Scientist: The target is the ribonuclease P protein component from Actinomycetes: MPGESTPPTRAGFVVSKAVGGAVVRNKVKRRLRHLMRERVALLSPGSLVVVRALPGAGDADHAQLARDLDAALERLLGGGAR

The starting antibody Fv, numbered sequentially along its heavy (H:) and light (L:) chains, is: VH: QVQLQESGPGLVKPSETLSLTCTVSGFSLKNFAIHWVRQAPGKGLEWLGVISGYGRTTYNTPFTSRLTISVDTSKNQFSLKLSSVTAADTAVYYCARYAFLYNIHWGQGTLVTVSS VL: EIVLTQSPDFQSVTPKEKVTITCRASQSDDYSFHWYQQKPDQSPKLLIKHDNELASGIPSRFSGSGSGTDFTLTINSLEAEDAATYYCQQSYGGVWTFGQGTKLEIK

Co-folded model of the target and the binder:
Amino acid sequence: MPGESTPPTRAGFVVSKAVGGAVVRNKVKRRLRHLMRERVALLSPGSLVVVRALPGAGDADHAQLARDLDAALERLLGGGAR
Amino acid sequence: QVQLQESGPGLVKPSETLSLTCTVSGFSLKNFAIHWVRQAPGKGLEWLGVISGYGRTTYNTPFTSRLTISVDTSKNQFSLKLSSVTAADTAVYYCARYAFLYNIHWGQGTLVTVSS
Amino acid sequence: EIVLTQSPDFQSVTPKEKVTITCRASQSDDYSFHWYQQKPDQSPKLLIKHDNELASGIPSRFSGSGSGTDFTLTINSLEAEDAATYYCQQSYGGVWTFGQGTKLEIK
Repeated sequence: MPGESTPPTRAGFVVSKAVGGAVVRNKVKRRLRHLMRERVALLSPGSLVVVRALPGAGDADHAQLARDLDAALERLLGGGAR
Repeated sequence: QVQLQESGPGLVKPSETLSLTCTVSGFSLKNFAIHWVRQAPGKGLEWLGVISGYGRTTYNTPFTSRLTISVDTSKNQFSLKLSSVTAADTAVYYCARYAFLYNIHWGQGTLVTVSS
Repeated sequence: EIVLTQSPDFQSVTPKEKVTITCRASQSDDYSFHWYQQKPDQSPKLLIKHDNELASGIPSRFSGSGSGTDFTLTINSLEAEDAATYYCQQSYGGVWTFGQGTKLEIK
């Protein structure tokens, strides 16, 4: 059972210029941050996960971003680290 | 095969503590959460709280003083305790598993009646 | 605190008609919206996840749409088996909120 002193799980975001201009990149980063809020609770305490947005993320709707994020997390965590 | 089964006493007296167990099987015990939801007869769904497989909890605000959700990983069991119950706590209680890709599985629910 | 308000509360509809159910959130944010169907004495069944994605095994006559604070579940060509209560649900940070439900009856 996680203790009170267990550090929180954290997520970092990298959104490259290939995704789009500054406005697009900030939008993608904000959406990924919101999606990750629910998902960090599922991760082991004290984890640090860095999410890299690929080209095309600026055009994705909410469902596509969520699917892509979850697929990446499942590959990373369910099948072992990359 | 993901399976969730709620179990509990069926009948609880007012002012006592309602205790429920959700027994889970058929999935990895990593990277998931168990949500508790109830539904009073003829009413809508009401979210109570959530616990991760690692024991991290969040409770719905009206229940923070009465509700405890816990996990016993050695038994694959998740528990809910609701203290000081009244007739308003009569409901079907569900546990539901949330995992990535919004994979959600519900138990069949168990009715708890609060009555003298 | 987030409140989800569905419209309508009740609707009696003829088979093969198009049905629209709306869900309005009291606050706008990039939340995940989902839709559930529940028949009497059954557990809720996921229909639509993340605004517009059909859940596994759900017929294509169901669709979801919307953004911001306004979301819509559409049933194109209603079938008798679709008589049920429908709930929208928002998920933010692991916290779930349900709408009050919309009961559909078949004429």

Colleague: Every structure and binding outcome here is computed, not measured.

Scientist: What does H:p.Ala33Leu + L:p.Gly93Asn do?

Colleague: H:Ala33 grazes target Leu42, and L:Gly93 grazes Arg37 and Glu38. The pair is predicted to be harmless, and the parent sequence stays. Leucine rests against target Ala41 and Leu42 while asparagine remains peripheral, so added contact brings no evident benefit.

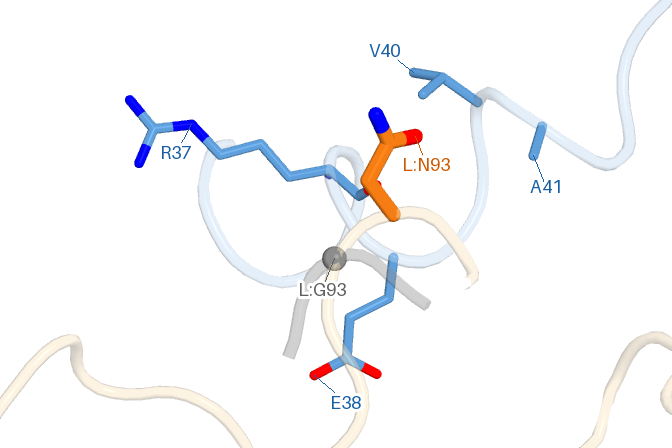
L:p.Gly93Asn, with the old residue gray, the new orange, and target Arg37, Glu38, Val40 and Ala41 blue. Dashes in these pictures mark polar contacts in a single prediction; a bond that most other predictions lack is treated as absent in the text.

Scientist: And H:p.Asn31Leu + L:p.Glu53Asp?

Colleague: H:Asn31 hydrogen-bonds to the target's Leu42 backbone, and L:Glu53 forms a salt bridge with Arg67. Predicted binding is about unchanged, so neither is kept. Leucine reaches target Leu77 instead, and aspartate preserves the bridge, which may explain the tolerance.

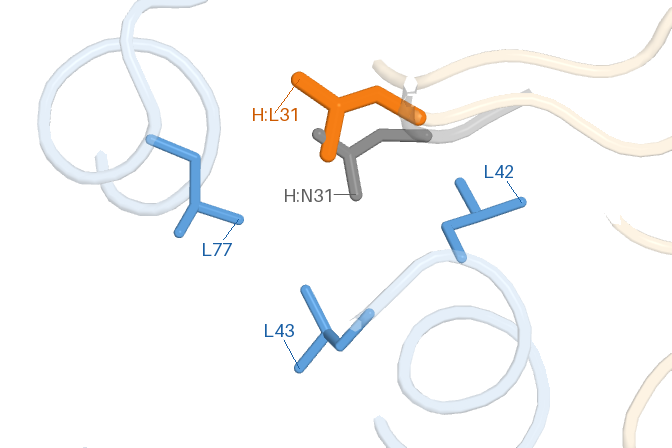
H:p.Asn31Leu beside target Leu42, Leu43 and Leu77.

Scientist: What about H:p.Leu101His?

Colleague: H:Leu101 lies against target Arg67 and Asp70, its backbone bonding to Asp70. The substitution is predicted to improve binding and enters the parent sequence. Histidine keeps that bond, touches target Ala71 and hydrogen-bonds to Glu74. A polar ring plausibly suits this acidic stretch of helix.

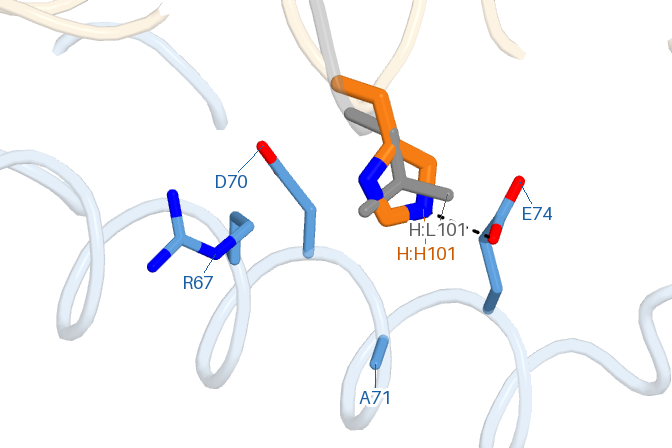
H:p.Leu101His with target Asp70, Ala71 and Glu74.

Scientist: How does H:p.Thr58Gln + L:p.Asp51Leu fare?

Colleague: H:Thr58 has no lasting contact, while L:Asp51 touches target His62. This mutant is expected to hurt and is dropped. Neither new residue engages the target, and neighboring L:Asn52 loses its bond to target Asp61, suggesting that leucine unsettles this polar patch.

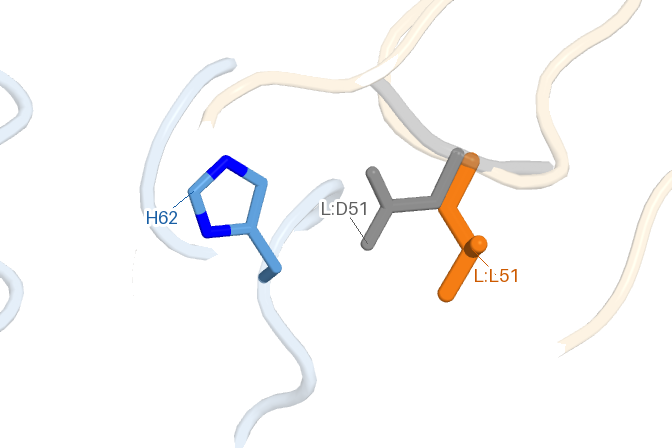
L:p.Asp51Leu near target His62.

Scientist: And L:p.Glu53Gln + L:p.Gly93Trp?

Colleague: L:Glu53 pairs with target Arg67, and L:Gly93 skims Arg37 and Glu38. A large predicted loss rules this mutant out. Glutamine reduces the salt bridge to a hydrogen bond, and tryptophan leans on target Arg37. Lost charge, added bulk or both could be responsible.

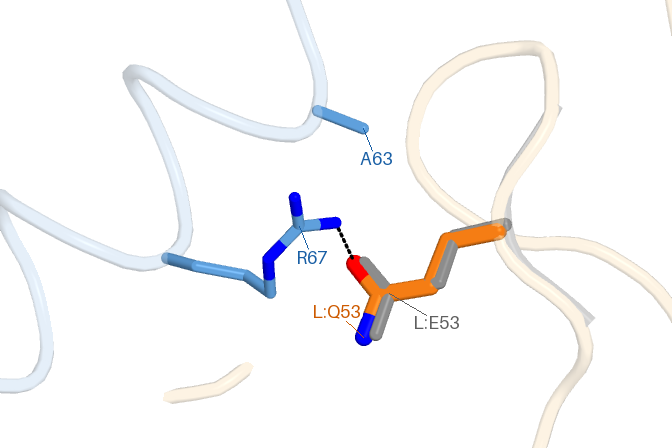
L:p.Glu53Gln beside target Ala63 and Arg67.

Scientist: What happens with H:p.Ser52Trp + L:p.Ser32His?

Colleague: H:Ser52 touches target Ala41, and L:Ser32 hydrogen-bonds to His62. The pair is expected to reduce affinity sharply and is discarded. Tryptophan covers target Ala41 and Leu42, while histidine meets His62 without the bond. Either site may be short of room.

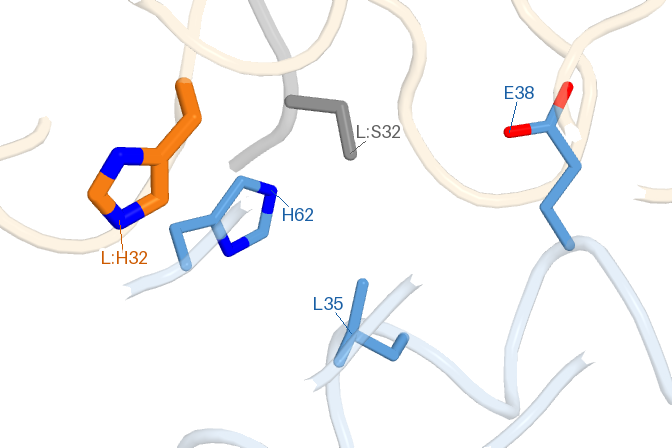
L:p.Ser32His among target Leu35, Glu38 and His62.

Scientist: What about H:p.His101Ser + L:p.Phe33Leu?

Colleague: H:His101 engages target Asp70, Ala71 and Glu74, whereas L:Phe33 has no stable target partner. The mutant is predicted to impair binding and is set aside. Serine keeps both hydrogen bonds but loses target Ala71, and leucine stays off the interface. Perhaps histidine's ring matters, or phenylalanine supports its own loop.

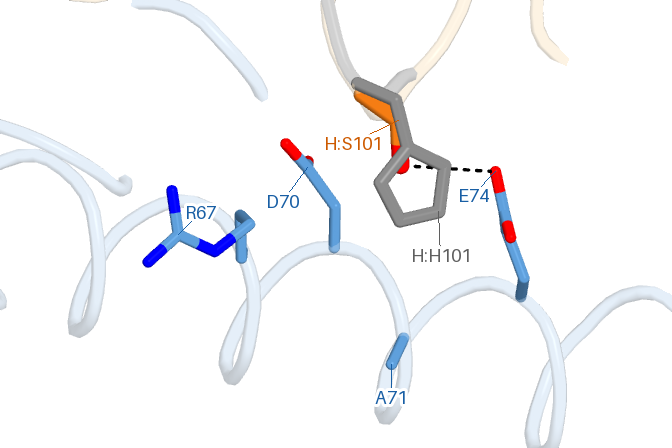
H:p.His101Ser with target Asp70, Ala71 and Glu74.

Scientist: And H:p.Phe100Leu + L:p.Asp51Gln?

Colleague: H:Phe100 sits among target Arg39, Leu42, Asp70, Leu73, Glu74 and Leu77, and L:Asp51 touches His62. A predicted gain makes this the parent sequence. Leucine gives up target Arg39 and Leu77 but bonds backbone-to-backbone with Arg82, while glutamine retains His62. The smaller hydrophobe may admit the target's tail, though either substitution could supply the gain.

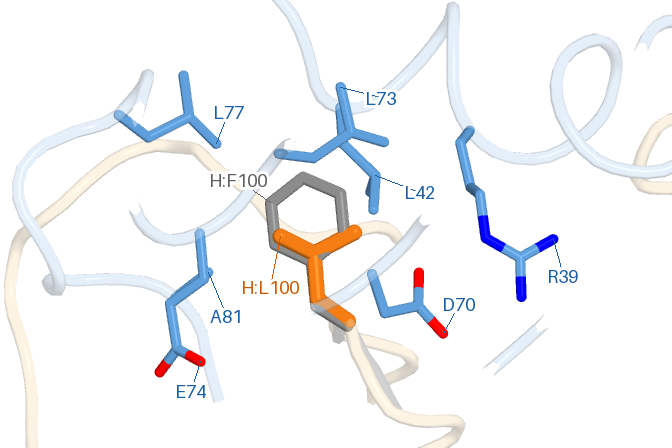
H:p.Phe100Leu among target Leu42, Leu73 and Leu77.

Scientist: What does L:p.Ser32Pro do?

Colleague: L:Ser32 bonds to target His62. Proline is predicted to be neutral and is not adopted. It nestles against target Leu35, which, with new heavy-chain contacts, may offset the missing bond.

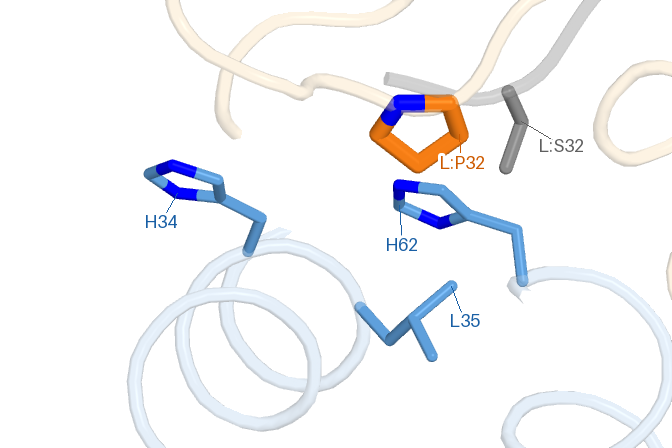
L:p.Ser32Pro near target His34, Leu35 and His62.

Scientist: How about H:p.Leu100Phe + H:p.His101Arg?

Colleague: H:Leu100 contacts the target's Leu42 and Leu73 patch and Arg82 backbone, and H:His101 bonds to Asp70 and Glu74. The pair is predicted to be harmful, so the parent sequence stands. Phenylalanine trades target Arg82 for Arg39 and Leu77, and arginine salt-bridges Glu74. Complementary charge apparently does not ensure a better fit.

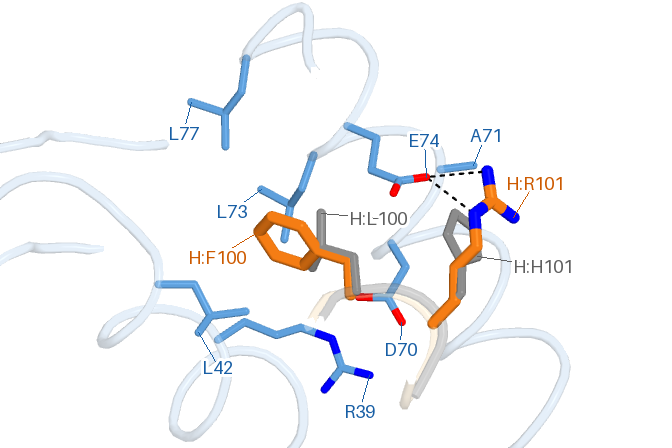
H:p.Leu100Phe + H:p.His101Arg with target Leu42, Asp70, Leu73 and Glu74.

Scientist: What about H:p.Tyr54His + H:p.Leu100Asn?

Colleague: H:Tyr54 covers target Leu43, Ser44 and Pro45, and H:Leu100 occupies the leucine patch. This mutant is expected to hurt greatly and is rejected. Histidine retains only target Pro45, and asparagine abandons the patch to hydrogen-bond with Asp70. Lost hydrophobic burial is the likely cost.

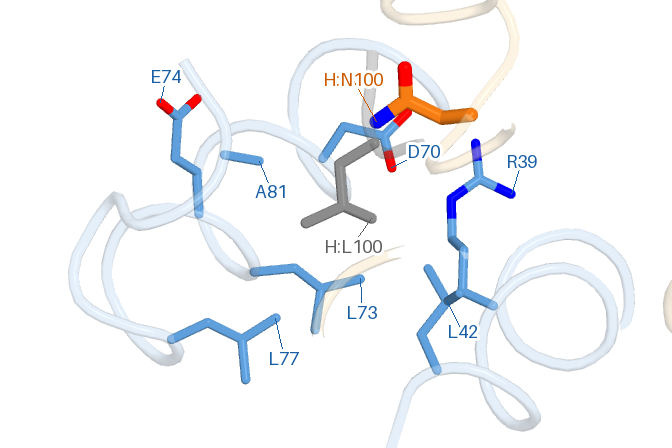
H:p.Leu100Asn among target Leu42, Asp70 and Leu73.

Scientist: And H:p.Leu100Phe + H:p.Asn103Ser?

Colleague: H:Leu100 fills that patch, and H:Asn103 touches target Arg82. Expected affinity holds about level, and neither is kept. Phenylalanine again reaches target Arg39 and Leu77, while serine loses contact. Either hydrophobe seems acceptable, which casts suspicion on the earlier H:Arg101.

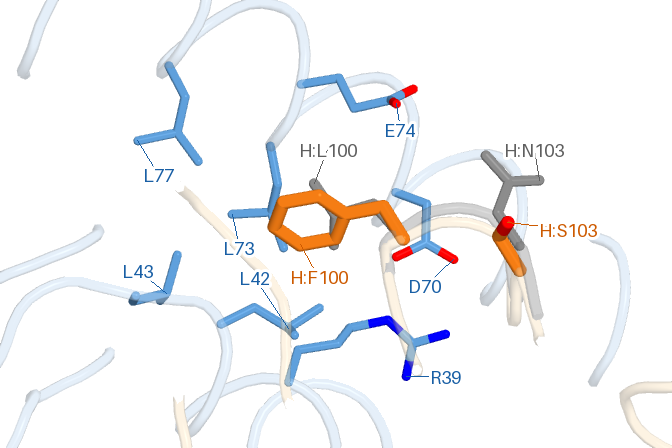
H:p.Leu100Phe + H:p.Asn103Ser near target Arg39, Leu42, Leu73 and Leu77.

Scientist: How does H:p.Asn31Tyr + H:p.Arg56Gln fare?

Colleague: H:Asn31 meets the target's Leu42 backbone and Leu77, and H:Arg56 brushes Val40. The pair is expected to enhance affinity and joins the parent sequence. Tyrosine lies against target Leu77 and Ala81, and glutamine against Pro45. H:Ser28, H:Arg97 and H:Leu100 gain contacts along the target's tail, so a better grip there may contribute, though neither substitution is isolated.

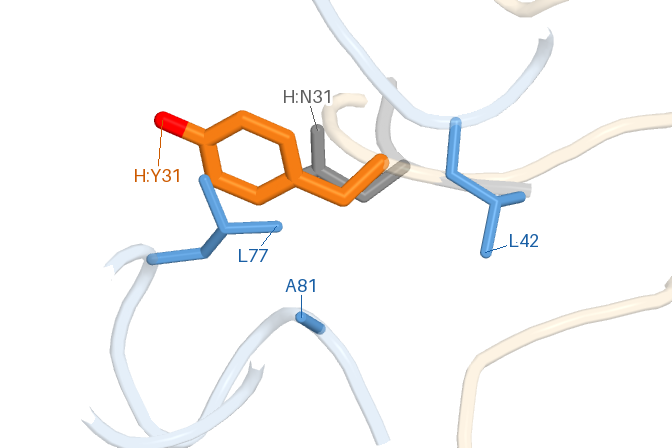
H:p.Asn31Tyr with target Leu42, Leu77 and Ala81.

Scientist: And L:p.Ser32Arg + L:p.Asn52His?

Colleague: L:Ser32 now bonds to target Glu38 and His62, and L:Asn52 to Asp61. The predicted loss is large, so both are dropped. Histidine preserves the bond to target Asp61, but arginine loses both of serine's and presses against target Leu35 and His62, suggesting crowding.

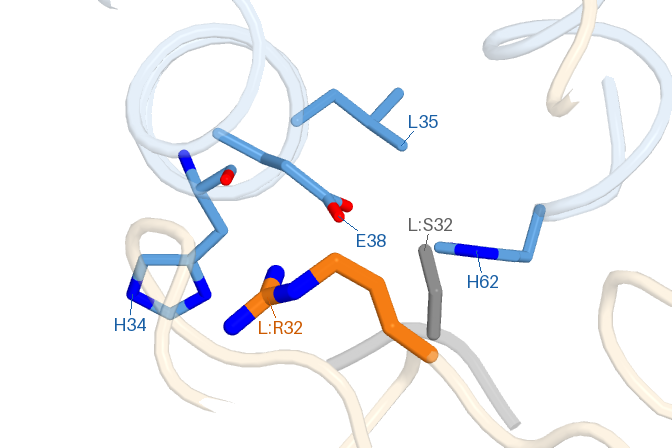
L:p.Ser32Arg among target Leu35, Glu38 and His62.

Scientist: What does H:p.Arg97Glu do?

Colleague: H:Arg97 hydrogen-bonds to the target's Arg82 backbone. Reversing its charge is predicted to impair binding, so arginine stays. Glutamate finds no partner, and H:Ser28, H:Tyr31 and H:Ala99 lose tail contacts, implying that arginine helps anchor that segment.

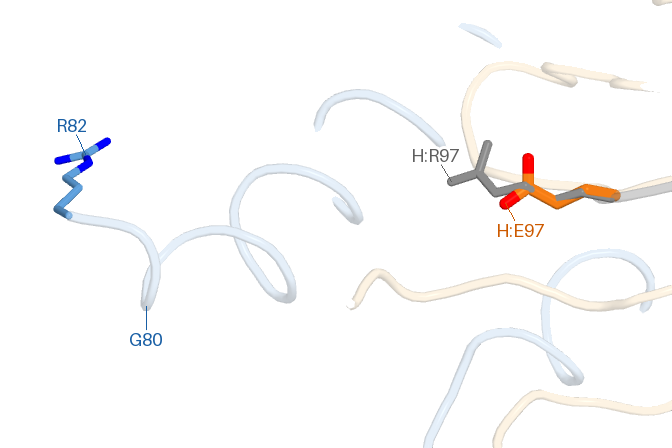
H:p.Arg97Glu beside target Gly80 and Arg82.

Scientist: What about L:p.Ser32Asn + L:p.Gln51Ile?

Colleague: Both old residues contact target His62, and serine also bonds to Glu38. The mutant is predicted to be very harmful and is discarded. Isoleucine keeps target His62, but asparagine bonds to the His34 backbone instead. Several heavy-chain contacts with the tail disappear too, possibly because the binder shifts.

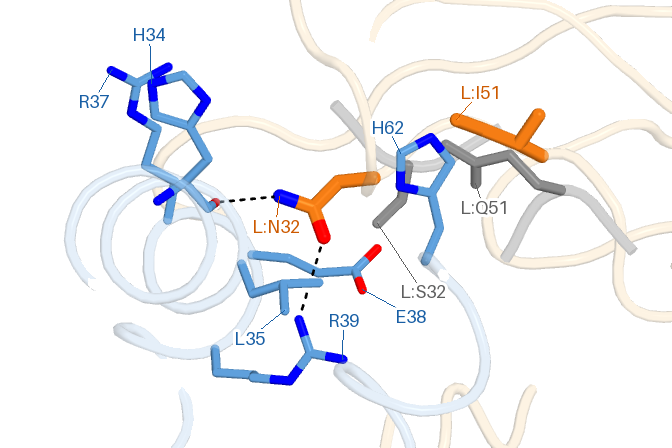
L:p.Ser32Asn + L:p.Gln51Ile with target His34, Glu38 and His62.

Scientist: And H:p.Tyr54His + L:p.Ser91Thr?

Colleague: H:Tyr54 spans target Leu43 to Pro45, and L:Ser91 skims Glu38. No clear change is predicted, so the parent sequence remains. Histidine touches target Pro45 and bonds to the Leu43 backbone, while threonine bonds to Glu38, perhaps compensating for reduced packing.

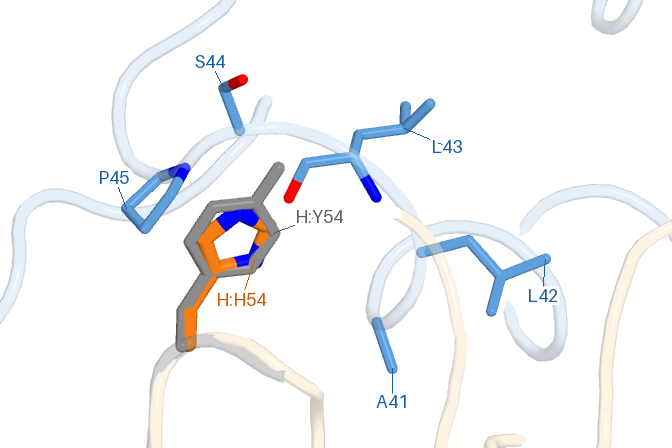
H:p.Tyr54His beside target Leu43, Ser44 and Pro45.

Scientist: How about H:p.Tyr54Thr + L:p.His50Tyr?

Colleague: H:Tyr54 covers that loop, while L:His50 bonds to target Arg39 and touches His62, Ala63 and Ala66. The pair is expected to reduce affinity and is not kept. The new tyrosine reproduces histidine's contacts, but threonine reaches only target Pro45, the likelier cause.

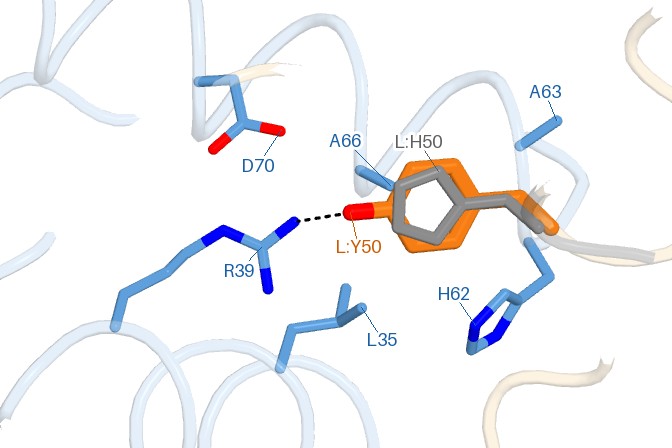
L:p.His50Tyr among target Arg39, His62, Ala63 and Ala66.

Scientist: Which design is best overall?

Colleague: H:p.Asn31Tyr + H:p.Arg56Gln + H:p.Phe100Leu + H:p.Leu101His + L:p.Asp51Gln, with a confidently modelled interface and a large predicted gain over the start: VH: QVQLQESGPGLVKPSETLSLTCTVSGFSLKYFAIHWVRQAPGKGLEWLGVISGYGQTTYNTPFTSRLTISVDTSKNQFSLKLSSVTAADTAVYYCARYALHYNIHWGQGTLVTVSS VL: EIVLTQSPDFQSVTPKEKVTITCRASQSDDYSFHWYQQKPDQSPKLLIKHQNELASGIPSRFSGSGSGTDFTLTINSLEAEDAATYYCQQSYGGVWTFGQGTKLEIK

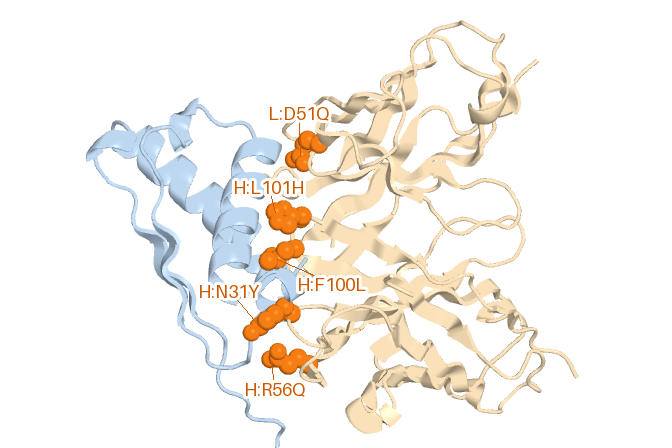
The final complex, with the target pale blue, the binder pale orange and substituted side chains as orange spheres.

Scientist: What does this target want from a binder?

Colleague: The predictions favor a hydrophobe at H:100 against target Leu42 and Leu73, beside histidine at H:101 facing Asp70 and Glu74. They favor holding the target's tail with H:Arg97 and H:Tyr31, and covering its Pro45 loop with a ring at H:54. On the light chain, they prefer compact serine or proline at L:32, a polar residue at L:51 and an acid at L:53 opposite target Arg67.

They disfavor an acid at H:97 and, less certainly because these come from paired substitutions, asparagine at H:100, serine or arginine at H:101, larger residues at L:32, and tryptophan at H:52 or L:93.